The target is cold shock-like protein CspA from Rickettsia prowazekii.

Target sequence: MATNIVGKVKWYNSTKNFGFIEQDNGGKDVFVHKSAIDAAGLHSLEEGQEVIFDIEEKQGKAYAVNLRVK

Starting binder: SEVARLMRRGDEFIRAVLERERREGPEARFLTALYFFMIRLMEKLRRGRISARRFREIFADMRRVLREKDRREAERRFDALMDRYDPEVYGPD

Computed backbone of the complex, before any changes:
Amino acid sequence: MATNIVGKVKWYNSTKNFGFIEQDNGGKDVFVHKSAIDAAGLHSLEEGQEVIFDIEEKQGKAYAVNLRVK
Amino acid sequence: SEVARLMRRGDEFIRAVLERERREGPEARFLTALYFFMIRLMEKLRRGRISARRFREIFADMRRVLREKDRREAERRFDALMDRYDPEVYGPD
Repeated sequence: MATNIVGKVKWYNSTKNFGFIEQDNGGKDVFVHKSAIDAAGLHSLEEGQEVIFDIEEKQGKAYAVNLRVK
Repeated sequence: SEVARLMRRGDEFIRAVLERERREGPEARFLTALYFFMIRLMEKLRRGRISARRFREIFADMRRVLREKDRREAERRFDALMDRYDPEVYGPD
């Protein structure tokens, strides 16, 4: 599990409850669901917002956990 | 066991989603969301947080999304799926 990854919200759609974060290090875009936002105590994410998160993978696909604002 | 059988069906579904995602590319990002939705549902089943019956009901609707070949219609079905089940699948146990 990769930890303390810095990235920017690429987009988040509050109607669909998911979005993607672009990693500052040039890795693959990372999926984020509303549940991770709620767990962080946040209302939503805005395009371009800088965040810190950990990456979990399931069968080669990355998703964000432990989300917090930079 | 029934749980084990359903987990194998879930794995097959995940492989099919990934294959289609590869073909359709970034315009089909709802397929990435469908992938993780399935992963989450399977985790609930493994942990006993959803019944096999309820898993089968949600899974049937998920298969209807993937069976639709038209990307825009598949995405509309995905949106409806999320409206119905997202809080149950992504919510607390």

All structures here, and all gains, losses and ties, are computed rather than measured.

## Design 1

F36→M replaces a ring on binder helix 2 that packs against target F31, K61 and Y63. Predicted binding is reduced. Methionine still reaches F31 and Y63 but loses K61, suggesting that a slim, flexible chain fills this site less well.

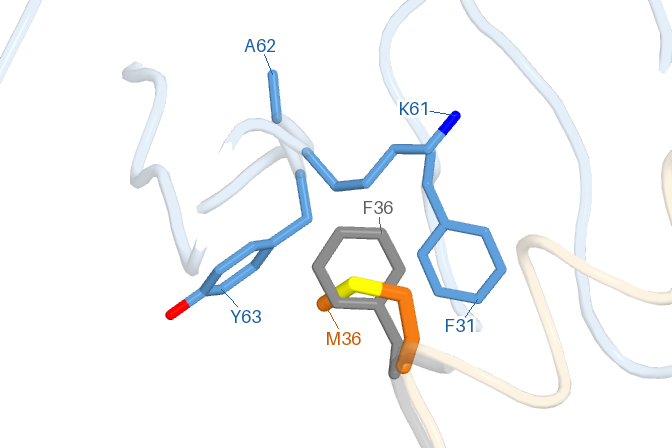
F36→M beside target F31, K61, A62 and Y63, with the old side chain gray, the new one orange and target residues blue. Here and below, any dashes link polar atoms that lie close in one sampled model; a bond that most other predictions lack is treated as absent in the text.

## Design 2

In A33→S/E43→D/D79→E, the original alanine sits against target F18 and F31, while E43 and D79 form salt bridges with target K58 and K16, respectively. The design scores below the incumbent, still the starting binder. S33 and E79 keep those partners, but the shorter D43 loses its bridge. That loss, or a hydroxyl placed against aromatic rings, could be responsible.

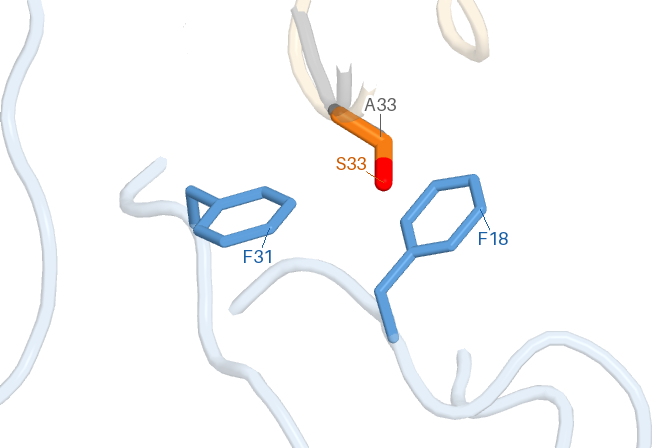
A33→S with target F18 and F31.

## Design 3

Y35→F removes a helix 2 hydroxyl. The tyrosine packs against target K58 and K61 and hydrogen-bonds to the K58 backbone. The substitution is predicted to strengthen binding greatly and joins the incumbent. Phenylalanine gives up the hydrogen bond, keeps both lysines and adds target Q59. Perhaps the bond never repaid the cost of stripping water from the hydroxyl.

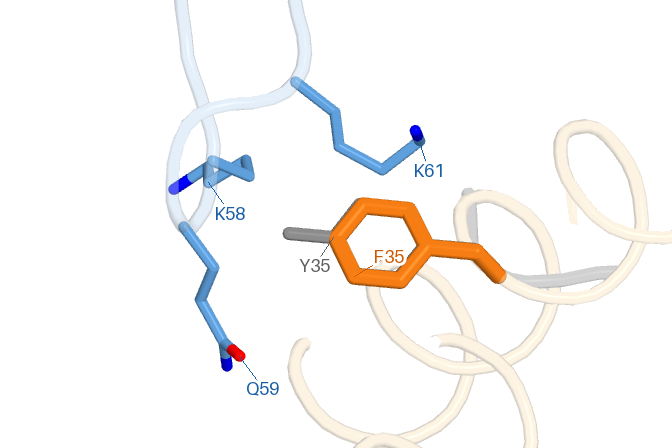
Y35→F with target K58, Q59 and K61.

## Design 4

F36→Y adds a hydroxyl to the ring lying against target F31, K61 and Y63. This is computed to be strongly unfavorable. Tyrosine keeps that packing and hydrogen-bonds to the backbone of target K61 and A62, but binder E43 loses its bridge to target K58. Accommodating the hydroxyl may shift the helix at a cost.

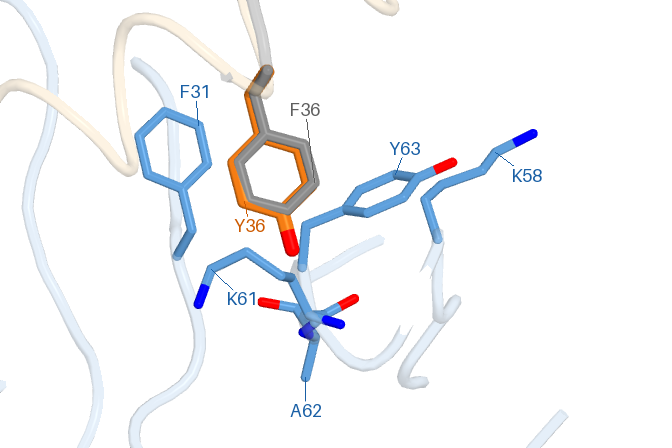
F36→Y with target F31, K58, K61, A62 and Y63.

## Design 5

E21→Q/F36→Y/E75→Y combines the same ring substitution with replacement of the glutamates that pair with target K61 (E21, helix 1) and K16 (E75, helix 4). It scores far below the incumbent. Q21 hydrogen-bonds to K61, Y75 finds no steady partner, and Y36 repeats its backbone bonds. Since F36→Y alone is so costly, the lost salt bridges cannot be judged separately.

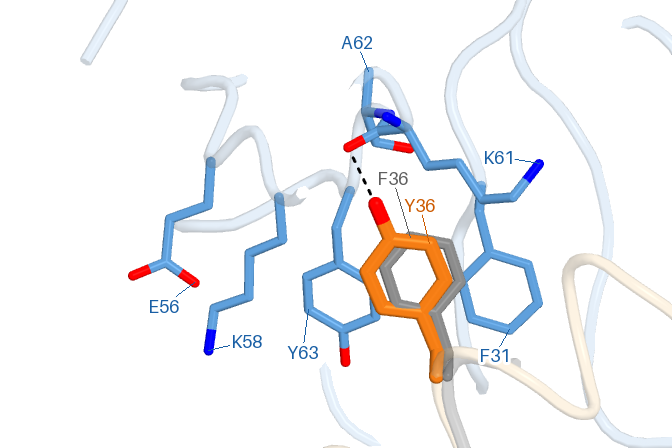
F36→Y with target F31, E56, K58, K61, A62 and Y63.

## Design 6

E21→Y/T32→V/E75→Q alters the same glutamates, along with a helix 2 threonine resting on target F20 and K61. Predicted binding is sharply reduced. The binder cannot be placed reliably, so there are no new contacts to interpret. Losing attraction to the target lysines is one possible cause.

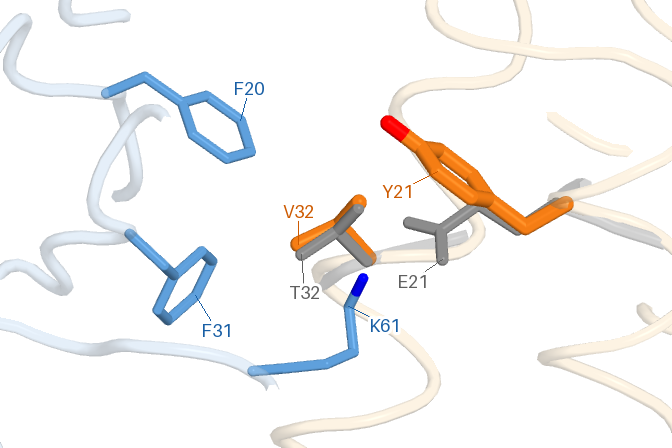
T32→V and E21→Y, overlaid on the earlier design's pose, with target F20, F31 and K61.

## Design 7

I14→V/F35→L/F36→G shrinks three binder residues. I14 grazes target Q59, F35 packs against target K58, Q59 and K61, and F36 against F31, K61 and Y63. The combination is predicted to be highly deleterious. V14 meets Q59, but L35 and G36 only brush the target. Glycine probably leaves a cavity and loosens the helix, though its share is not isolated.

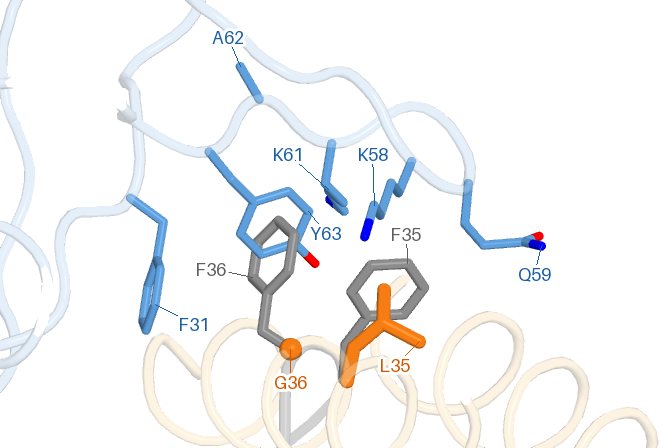
F36→G and F35→L with target F31, K58, Q59, K61, A62 and Y63.

## Design 8

F35→I exchanges the ring on target K58, Q59 and K61 for a branched aliphatic chain. Predicted binding is essentially unchanged, and the incumbent keeps F35. Isoleucine makes only glancing contact with K61, while binder I14 settles against Q59. The ring seems dispensable, so design 3 more likely gains from shedding the hydroxyl than from extra packing.

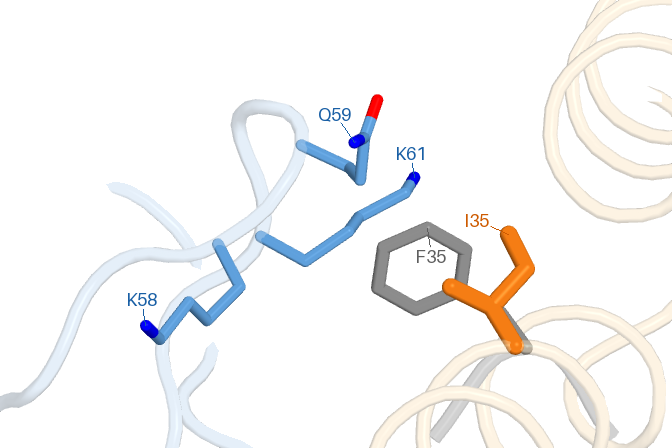
F35→I with target K58, Q59 and K61.

## Design 9

Next is R29→Y/F30→Y/I50→V. Binder R29 lies on target W11 and F20 and pairs with target D29, but sits near the positive target K10. F30 skims target F18, and I50, in a loop, has no steady contact. Predicted binding is improved, and all three substitutions are carried forward. Y29 keeps the aromatic packing, loses the salt bridge and hydrogen-bonds to K10, while Y30 and V50 behave like their predecessors. Relief of charge repulsion may help, but no substitution is tested alone.

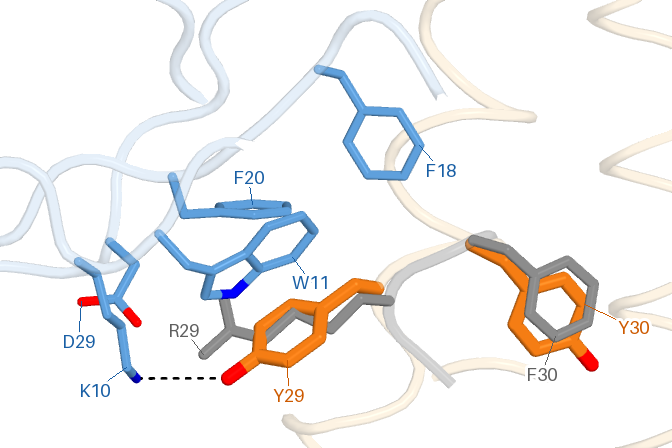
R29→Y and F30→Y with target K10, W11, F18, F20 and D29.

## Design 10

Y29→R/F35→V/F36→W reverses one substitution and resizes two neighbors. Y29 contacts target K10, W11 and F20, and F35 touches target K58, Q59 and K61. F36 now spans target F31, K58, K61, A62 and Y63. The design scores above the incumbent and replaces it.

R29 regains its bridge to target D29, V35 has no steady contact, and W36 covers the same residues as phenylalanine. Binder R40 now pairs with target E56 and packs on Y63. The larger ring may fill the site better beside a smaller neighbor, although the credit belongs to the set.

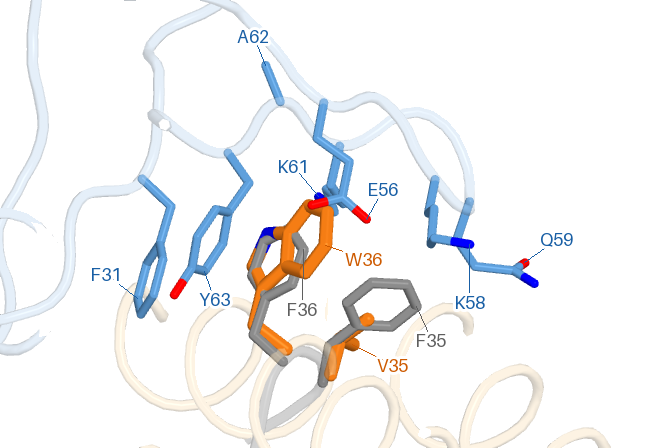
F36→W and F35→V with target F31, E56, K58, Q59, K61, A62 and Y63.

## Design 11

I14→Y/R40→L/M82→Q changes the isoleucine on target Q59, the arginine engaging target E56 and Y63, and a helix 4 methionine just reaching target K16 and H33. These are predicted to weaken binding substantially. Y14 stays on Q59 and Q82 hydrogen-bonds to the K16 backbone, but L40 touches target K58 in place of arginine's partners. Binder R29 also loses its salt bridge. The missing ion pairs plausibly outweigh the additions.

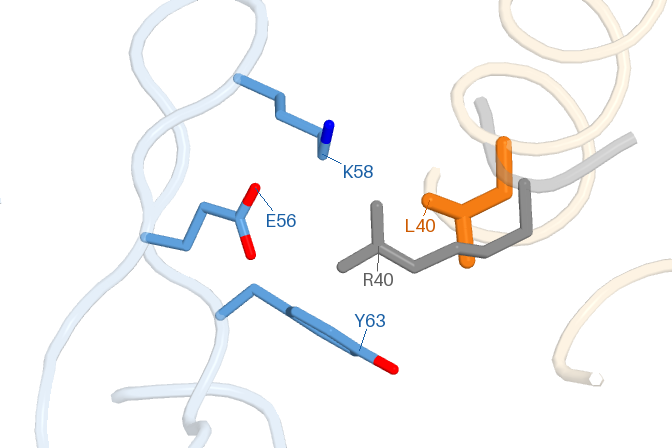
R40→L with target E56, K58 and Y63.

## Design 12

R29→K/D79→N/D86→Q involves the arginine on target W11, F20 and D29, and two helix 4 aspartates: D79 pairs with target K16, and D86 hydrogen-bonds to target H33. The result is computed to be very unfavorable. K29 keeps arginine's contacts, and Q86 holds H33 and adds a bond to the K16 backbone, but N79 hardly reaches K16. Neutralizing acids near that lysine may be costly, and K29 may stack less well than arginine.

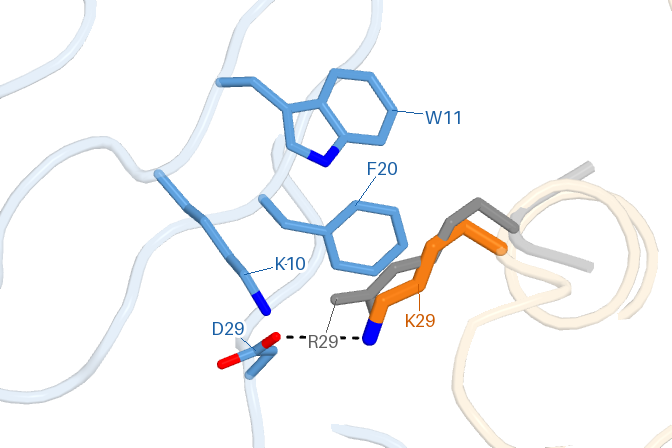
R29→K with target K10, W11, F20 and D29.

## Design 13

Y90→H puts a smaller, more polar ring where helix 4 packs against target H33 and Y63. Predicted binding is greatly reduced. Histidine keeps H33 but loses Y63, and binder W36 comes away from target K58, K61 and A62. This suggests that tyrosine helps seat the neighboring tryptophan.

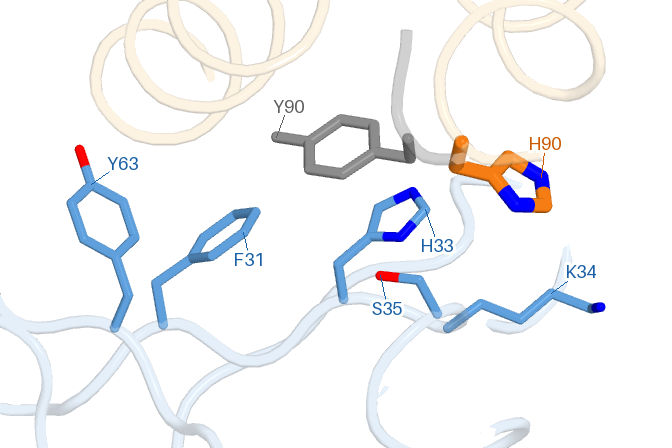
Y90→H with target F31, H33, K34, S35 and Y63.

## Design 14

R29→E/D79→E/Y90→D reverses the charge beside target K10 and D29, lengthens the partner of target K16, and removes the ring on target H33 and Y63. The variant scores well below the incumbent. E29 pairs with K10 and hydrogen-bonds to target W11, but faces the like-charged D29. E79 touches K16 without a salt bridge, and D90 has no steady contact. Binder W36 loses the same partners as in design 13, again implicating the tyrosine.

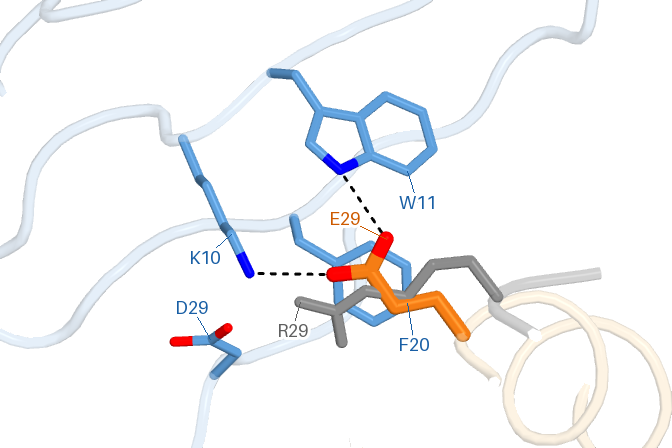
R29→E with target K10, W11, F20 and D29.

## Design 15

I14→K/R29→K/E75→A modifies the residues meeting target Q59 (I14), W11, F20 and D29 (R29), and K16 (E75). The set is predicted to be severely deleterious. No trustworthy binding arrangement emerges. Adding a positive charge and removing a negative one may suit this lysine-rich surface poorly, but there are no contacts to confirm it.

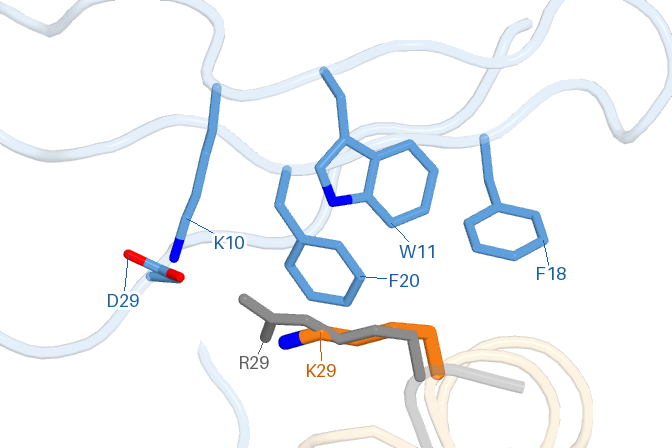
R29→K with target K10, W11, F18, F20 and D29.

## Design 16

I14→V/R29→M/M82→L trims the isoleucine on target Q59, neutralizes the arginine on target W11, F20 and D29, and replaces the methionine near target K16 and H33. Predicted binding is much reduced. V14 retains Q59 and L82 packs against target K16 and F18, but M29 keeps only F20. Because tyrosine is tolerated without the salt bridge, losing W11 may matter more.

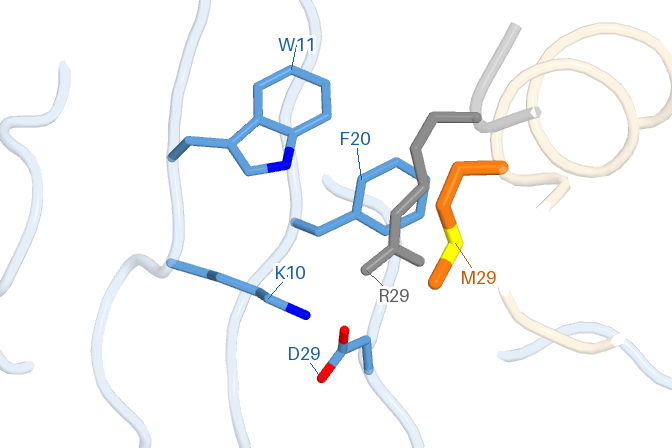
R29→M with target K10, W11, F20 and D29.

## Design 17

L18→I/R29→E/D86→V changes a helix 1 leucine that grazes target Q59 and K61, the arginine paired with target D29, and the aspartate bonded to target H33. This is predicted to weaken binding considerably. The modelled placement is too uncertain to read, leaving the cause unresolved.

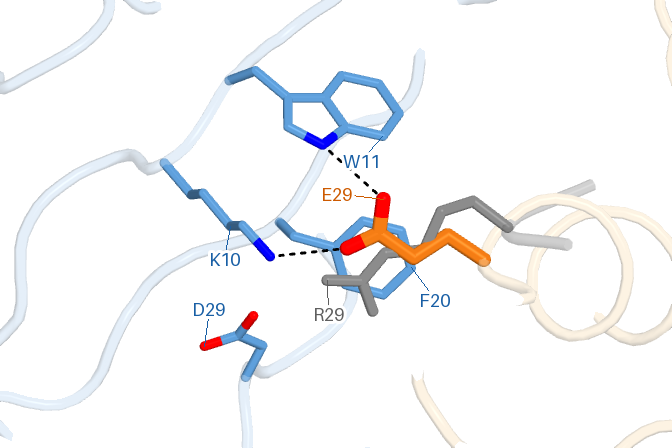
R29→E with target K10, W11, F20 and D29.

## What the predictions favor

Design 10 is the best overall. It carries F30→Y/Y35→V/F36→W/I50→V, scores far above the starting binder and has a confidently modelled interface.

Final binder: SEVARLMRRGDEFIRAVLERERREGPEARYLTALVWFMIRLMEKLRRGRVSARRFREIFADMRRVLREKDRREAERRFDALMDRYDPEVYGPD

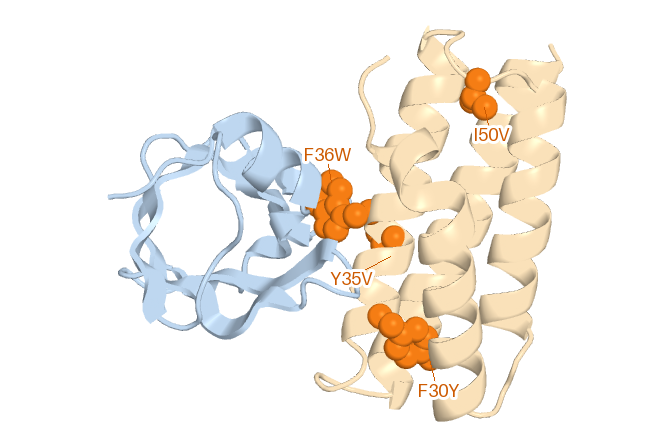
The final complex, with the target pale blue, the binder pale orange and side chains that differ from the start as orange spheres.

The predictions favor a binder whose helices 2 and 4 cover the target's exposed aromatic residues. Binder position 36 suits tryptophan or phenylalanine against target F31 and Y63, apparently supported by binder Y90 on target H33 and Y63. Position 29 suits a flat group, arginine or tyrosine, across target W11 and F20. Position 35 accepts phenylalanine, isoleucine or, alongside W36, valine. Binder T32 and A33 fit against the target's phenylalanines.

Around this core, the best design pairs binder E21 with target K61, E43 with K58, E75 and D79 with K16, and R40 with E56, while binder D86 hydrogen-bonds to target H33. These are worth keeping, though the evidence comes only from combined substitutions. The predictions argue against tyrosine at binder positions 35 and 36, smaller side chains at 36 and 90, and giving up packing or salt bridges for extra backbone hydrogen bonds.